Mutational analysis of a minibinder against a Vibrio DUF2141 protein

The target is a DUF2141 domain-containing protein from Vibrio, with the sequence: MFRQGALLLATTVLFACNESTPVSNATHTLTLEVATSQTKGDVYVELYQGETSIETRWLNPDALRQPVVFSDIKQGEYAIVVYQDLDGNHELTMSGPIPQEPIGYSNNPRLMGPPSFALVSFAVTKDSTQKITLLDYRS

The starting minibinder has the sequence: QEKRKLTFKRIRREWIIYFLRENGLDDELPAFDEFEKEFDKFYEENLGKNFNEVMMKFIEKYKKQ

Modelled complex:
Amino acid sequence: MFRQGALLLATTVLFACNESTPVSNATHTLTLEVATSQTKGDVYVELYQGETSIETRWLNPDALRQPVVFSDIKQGEYAIVVYQDLDGNHELTMSGPIPQEPIGYSNNPRLMGPPSFALVSFAVTKDSTQKITLLDYRS
Amino acid sequence: QEKRKLTFKRIRREWIIYFLRENGLDDELPAFDEFEKEFDKFYEENLGKNFNEVMMKFIEKYKKQ
């Protein structure tokens, strides 16, 4: 009964197998930096998880001098749309498919059609920053 | 501050209307709310695909009803 090598190997394997995947509902800070050439017009920010809007904000354009912060963001796939409400009607004004106000999306895609979640989505797996540039599609 | 329709859905709605009119499919506009609801569901199943191709495929499916 002096087979101590088998016990040592079993002990080593058991310690390695005892490591479990962390069960975490850890949340992260998502920081948004918006670049725009417009100095006026309240800024609308909409955070999506899939096709579901989970958070919205109306900001004074001067607030864009500071990052926009979303706290308590769980790991997942997200998208952001930002537009600047130039006429103060609190909605995105459209002329056909063309937005009439500066607008931007996460990933800053080159759009050839409407935005889709697949084009604009990004993963949140840690604290991170999204940089979005608003474009004027009218001119 | 009033609640607004989701921005992605509003933009997609305008693209749908534009597509139908530019392709001479204006007869799909009656009962547009039901058409749009069914298209939105179909579009979520076809994310990342070409919008014109997805829309043409949906219209073929919708006309079978």

Every structure and binding outcome described here comes from prediction, and none from measurement.

The first candidate, Q1W/I11F/W15H/F51D, has lower predicted affinity than the template, the best design so far, and yields no reliable pose. In the template, the binder's Ile11, Trp15 and Phe51 all rest against target Pro114, with Ile11 also reaching Leu92, Met94, Tyr105 and Pro115. Shrinking one aromatic ring and replacing another with a charge plausibly disrupts this hydrophobic cluster.

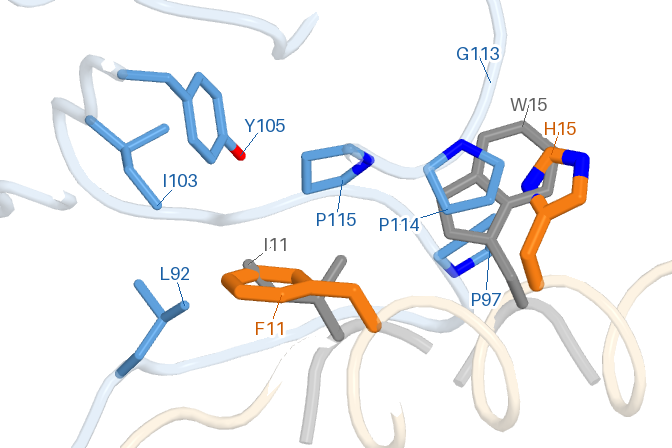
I11F and W15H near target Pro97, Tyr105, Pro114 and Pro115, with old side chains in gray, new ones in orange and target residues in blue. Here and below, any dashes link polar atoms that lie close in one sampled model; some don't hold up in repeat predictions, and the text doesn't count them.

E14L/G48A/F51N is likely a setback, and its placement on the target is uncertain. Binder Glu14 previously lay against target Met94, while Gly48 only grazed Ala118. Polar asparagine seems a poor substitute for the binder's Phe51 ring on target Pro114, although the mutations cannot be separated.

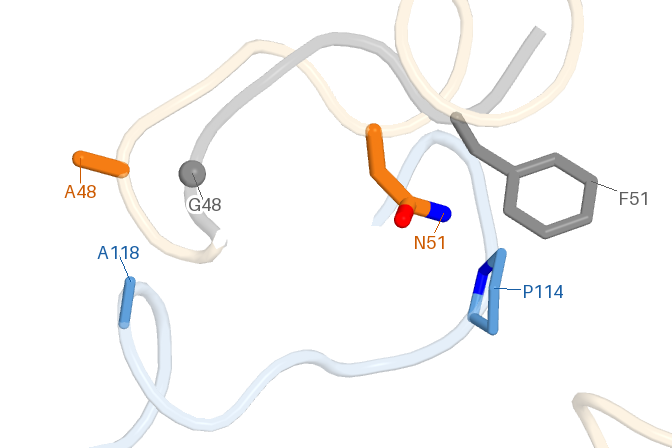
F51N and G48A, overlaid on the template pose, with target Pro114 and Ala118.

The R4Q/F8N/F51W variant is predicted to bind far less tightly, with no dependable pose. Binder Arg4 had no stable partner, but Phe8 nestled among target Tyr48, Ala79, Val81, Tyr105, Pro115 and Val120. A small amide would fill this hydrophobic pocket poorly, which may outweigh the larger ring at binder position 51.

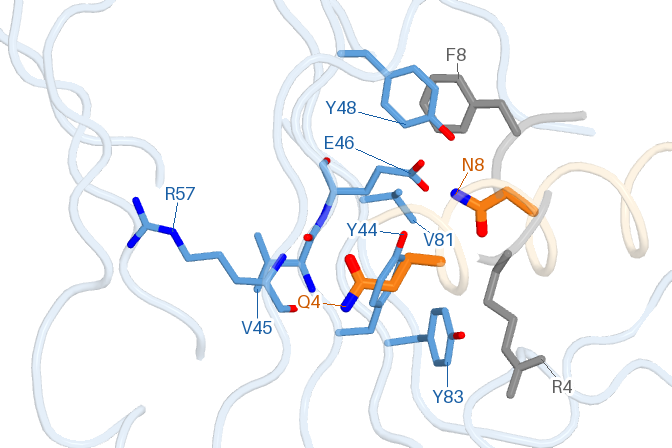
F8N and R4Q, overlaid on the template pose, near target Glu46, Tyr48 and Val81.

Following T7L/F8S/R10N/Y43R, modelled binding is severely impaired and the pose is unresolved. Binder Thr7 had hydrogen-bonded to target Glu46 and Tyr48, Arg10 to the target's Leu92 backbone, and Tyr43 had leaned on target Ser116. Leucine lacks the threonine hydroxyl and serine would leave the pocket largely empty, so several losses may compound.

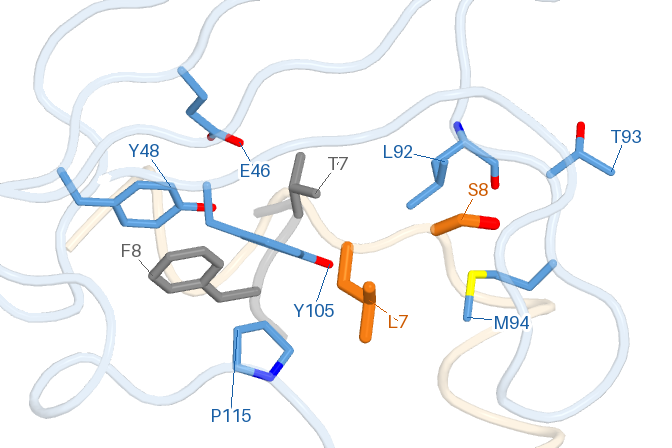
T7L and F8S, overlaid on the template pose, near target Glu46, Tyr48 and Tyr105.

Variant Q1K has a predicted affinity similar to the template's and is not retained. Neither glutamine nor lysine holds a stable contact from the binder's N-terminus, so the added charge appears to find no partner.

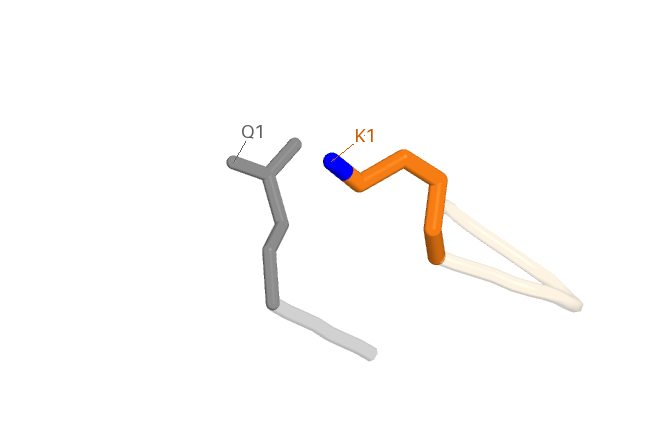
Q1K, with the old binder overlaid on the new pose and no target residue near enough to show.

E14Y/Y43F/E44L is probably a step backward, and no credible pose emerges. The mutations enlarge the binder residue on target Met94, remove a hydroxyl from the ring beside target Ser116, and delete a negative charge near target Glu51. The last should relieve repulsion, and the old contacts do not clearly explain the decline.

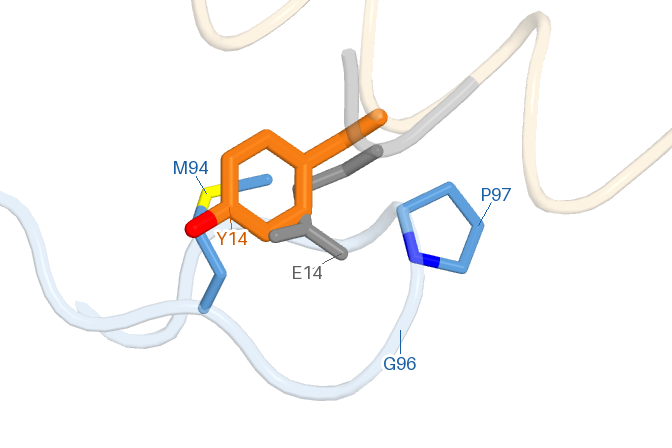
E14Y with target Met94, Gly96 and Pro97.

The L6W/F8Q/F51L candidate is expected to bind much more weakly and cannot be placed with confidence. Binder Leu6 only brushed the target, whereas Phe8 filled the pocket and Phe51 covered target Pro114. Both rings disappear, and a polar glutamine in the pocket is a plausible cause.

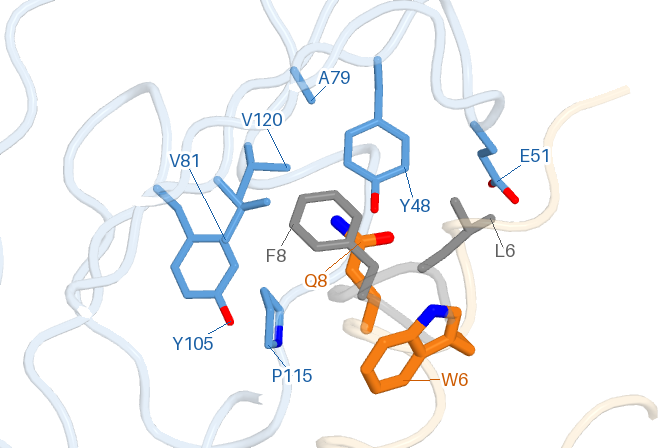
F8Q and L6W near target Tyr48, Glu51, Val81 and Pro115.

With L6N/T7D/F8Y/R12S, computed binding falls sharply and the pose is again indeterminate. Serine cannot maintain the salt bridge from binder Arg12 to target Glu51, and aspartate puts a like charge where binder Thr7 bonded to target Glu46. Tyrosine also brings a hydroxyl to the hydrophobic pocket, so the individual costs are unknown.

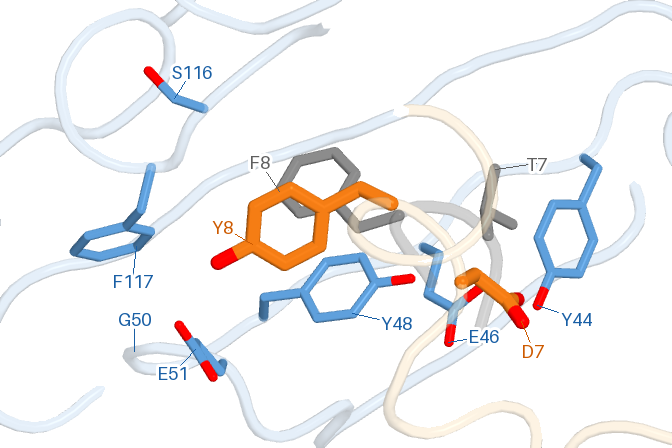
F8Y and T7D near target Glu46, Tyr48 and Glu51.

Variant F8W/I11Y/W15F/Y43I has far lower predicted affinity and no settled pose. Binder positions 8 and 11, both in contact with target Tyr105 and Pro115, grow together, while positions 15 and 43 shrink. Crowding is a reasonable inference, and hydrophobic character alone seems insufficient.

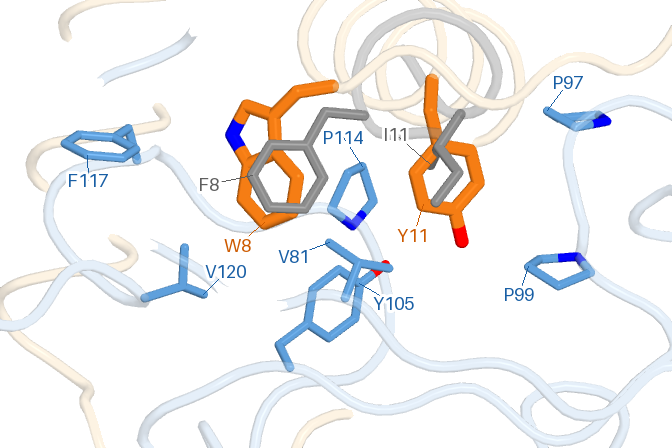
F8W and I11Y near target Val81, Tyr105, Pro114 and Val120.

K5R/L6P/I11M is likely an improvement and becomes the template. Binder Arg5 forms a salt bridge with target Glu46, where lysine had no steady partner. Binder Pro6 settles against target Val81, Tyr83, Leu92 and Ile103, a hydrophobic patch that leucine did not engage, while Met11 keeps only Met94 and Pro115 of isoleucine's partners. The pose shifts: binder Thr7 loses its hydrogen bonds, Phe8 gains target Glu51 and Ser116, and Arg4 pairs backbone to backbone with target Leu92. The gain may reflect this rearrangement as a whole.

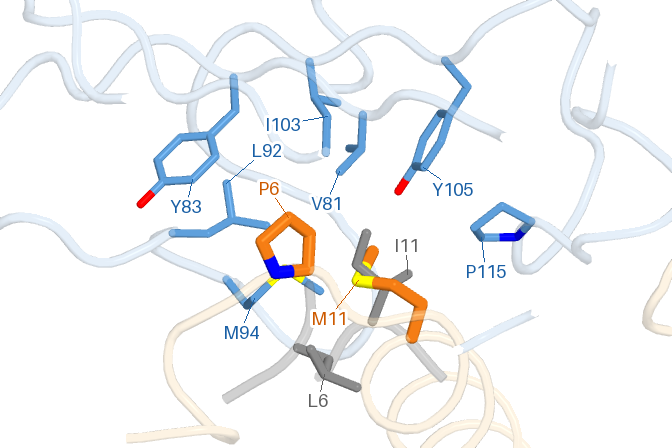
I11M and L6P with target Val81, Tyr83, Leu92, Met94 and Pro115.

The F8E variant is predicted to bind far less tightly, leaving no trustworthy pose. Binder Phe8 had been enclosed by target Tyr48, Glu51, Pro115, Ser116, Phe117 and Val120. This single mutation isolates its importance: a carboxylate is presumably costly to bury, especially beside another glutamate.

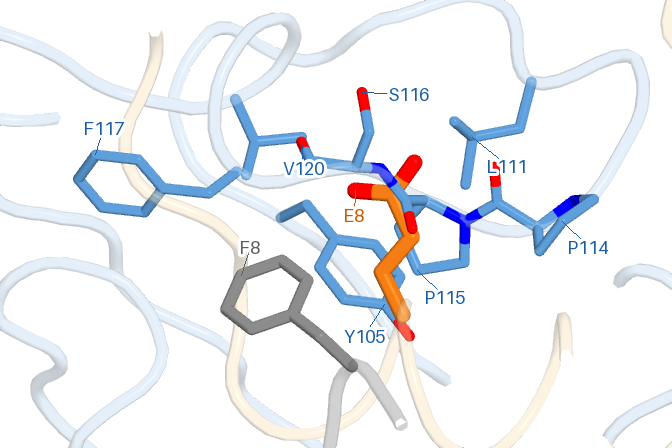
F8E, overlaid on the template pose, near target Pro115, Phe117 and Val120.

Following R4I, modelled binding improves, and the mutation is carried forward. Binder position 4 gives up a salt bridge to target Glu91 but keeps its backbone bond to Leu92 and now touches Met94. Binder Glu2 gains a backbone bond to target Met94 and Arg5 a hydrogen bond to Ser53, although Arg10 releases target Leu92 and Pro6 leaves Val81. Isoleucine favors extended conformations and may stabilize this strand pairing.

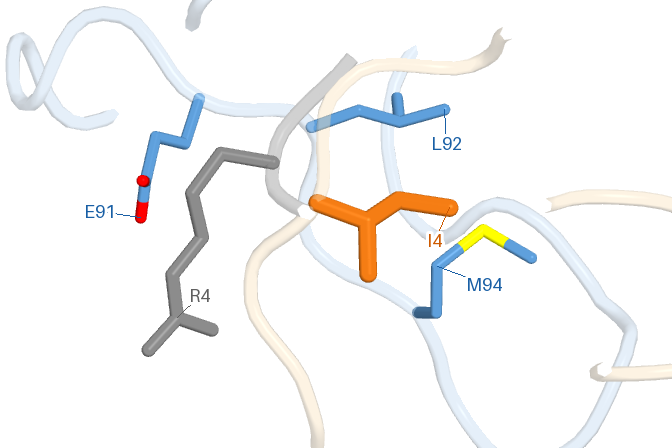
R4I with target Glu91, Leu92 and Met94.

Variant E2I/T7S/Y18D/F35H has higher predicted affinity and replaces the template. Binder Ile2 keeps the backbone bond to target Met94 and adds nonpolar contact with it, perhaps the source of the gain. Binder Ser7 still skims target Tyr48, Asp18 remains on Pro97, and His35 has no stable partner. Elsewhere, binder Tyr43 gains a hydrogen bond to the target's Pro114 backbone and contact with Ser116, while Arg5 loses target Glu46 and Ser53.

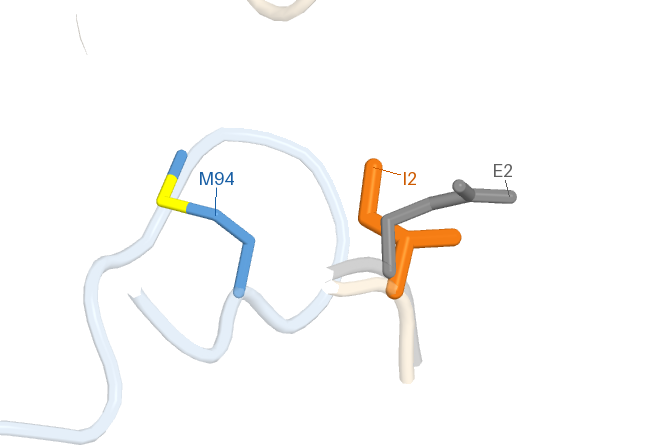
E2I with target Met94.

I2V/F8M/R12E/D18W is likely a setback. Binder Val2 and Trp18 preserve the contacts with target Met94 and Pro97, respectively. Binder Met8 stays in the pocket, gaining target Ala79 but losing Glu51, Ser116 and Val120, and Glu12 forfeits the salt bridge to target Glu51. Altered pocket filling and charge reversal could both contribute.

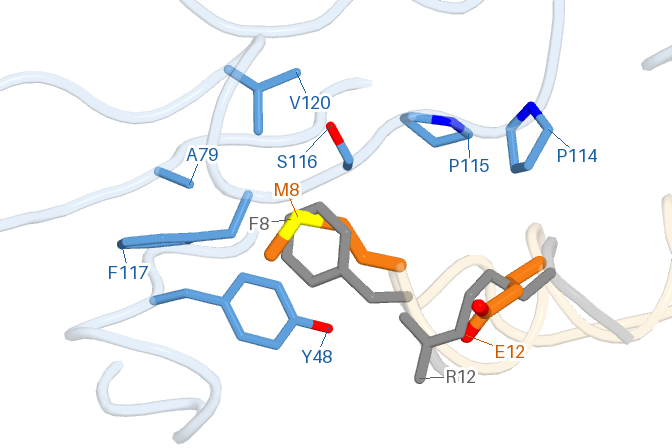
F8M and R12E with target Tyr48, Ala79, Pro114, Pro115 and Phe117.

The I4V/F39H/Y43L candidate is expected to bind much less tightly, and its pose is unreliable. Valine shortens the binder side chain on target Met94, and leucine replaces the binder tyrosine that bonded to the target's Pro114 backbone. Binder Phe39 had no stable target contact, so any effect there may act through the binder's fold.

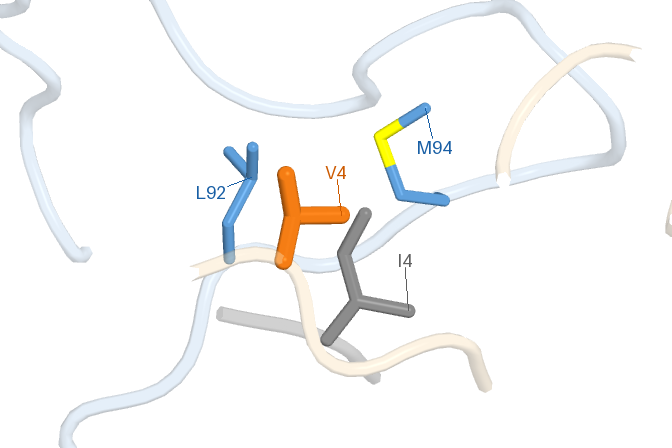
I4V with target Leu92 and Met94.

After E14V/L47S/G48A, the complex shows stronger computed binding, and all three mutations enter the template. Binder Ser47 keeps leucine's contact with target Leu119 and adds a hydrogen bond to Ser116, while Val14 and Ala48 touch the target only lightly. Binder Glu44 now meets target Ser116 and bonds to the backbone of Phe117 and Ala118. This polar network at the start of a target helix may account for the improvement.

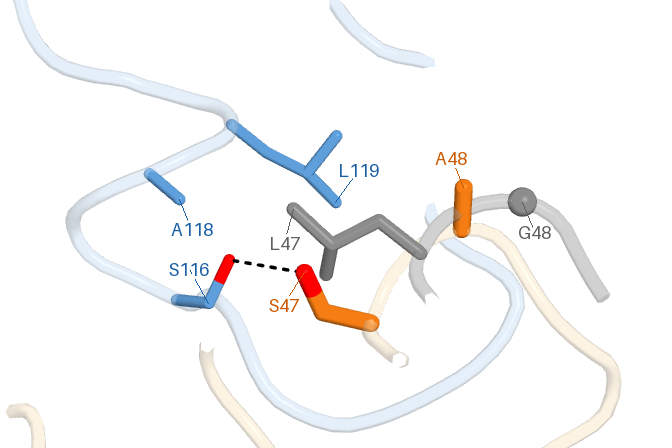
L47S and G48A with target Ser116, Ala118 and Leu119.

Variant D26F has about the same predicted affinity, so the template stands. Binder position 26 makes no lasting target contact with either side chain, consistent with its indifference to this marked change in chemistry.

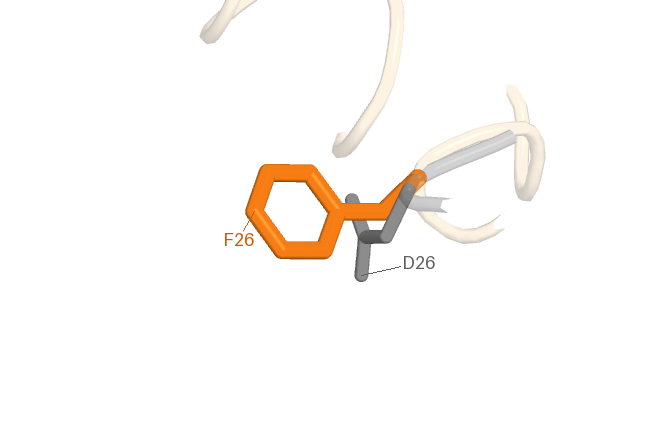
D26F, with no target residue near enough to show.

S7Q/R12Q/Y43F is likely a major setback and gives no convincing pose. Binder Ser7 was only marginally engaged, but glutamine cannot reproduce the salt bridge from binder Arg12 to target Glu51. Phenylalanine lacks the hydroxyl that presumably bonded binder Tyr43 to the target's Pro114 backbone. Either loss could matter.

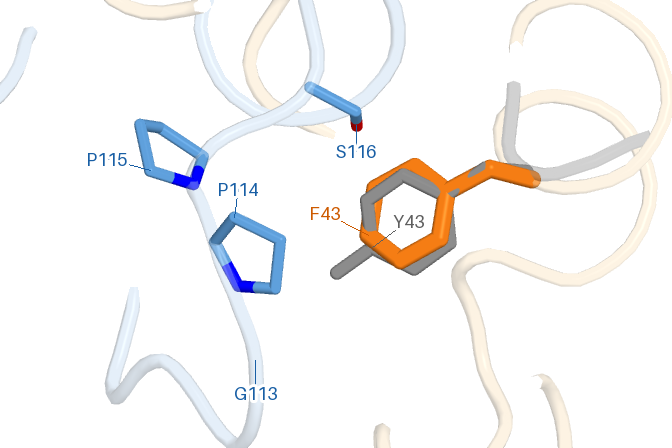
Y43F, overlaid on the template pose, with target Gly113, Pro114, Pro115 and Ser116.

The V14L/Y43L/E44N/F51Y variant is predicted to bind less tightly. Binder Leu14 gains firmer contact with target Met94 and Pro97, and Asn44 removes the like charge near target Glu51. However, hydrogen bonds are lost from binder position 43 to target Pro114, 44 to Phe117, 47 to Ser116 and 51 to Met112. The added packing apparently fails to compensate.

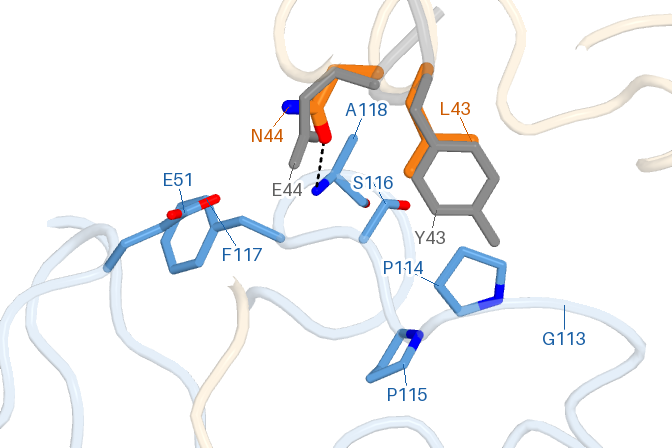
E44N and Y43L with target Glu51, Pro114, Ser116, Phe117 and Ala118.

The best design overall is therefore the template established by E14V/L47S/G48A. It has a confidently modelled interface and is predicted to bind far better than the starting design.

Its sequence is: QIKIRPSFKRMRRVWIIDFLRENGLDDELPAFDEHEKEFDKFYEENSAKNFNEVMMKFIEKYKKQ

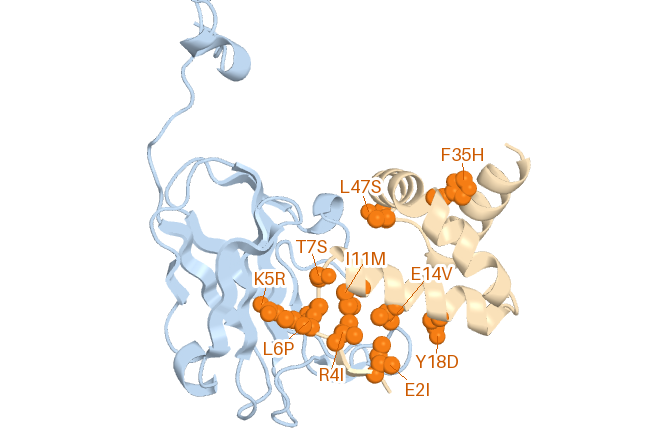
The final complex, with the target in pale blue, the binder in pale orange and side chains that differ from the start as orange spheres.

For this target, the predictions favor phenylalanine at binder position 8, in the pocket formed by target Tyr48, Pro115, Phe117 and Val120. They also favor branched hydrophobic residues at binder positions 2 and 4, on a strand paired with target Leu92 and Met94, followed by Pro6 against target Tyr83 and Leu92. Binder Met11, Trp15, Tyr43 and Phe51 cover the target's proline-rich loop around Pro114 and Pro115. Binder Arg5 and Arg12 complement target Glu46 and Glu51, while Tyr43, Glu44 and Ser47 hydrogen-bond along the target from Pro114 to Ala118.

The clearest thing to avoid is a negative charge at binder position 8. Every candidate replacing Phe8, Arg12, Tyr43 or Phe51 of the binder has weaker predicted binding, although only F8E and R4I isolate a consequential position, so the other preferences remain inferences from combined mutations. The substitutions tried singly at binder positions 1 and 26 offer no predicted benefit.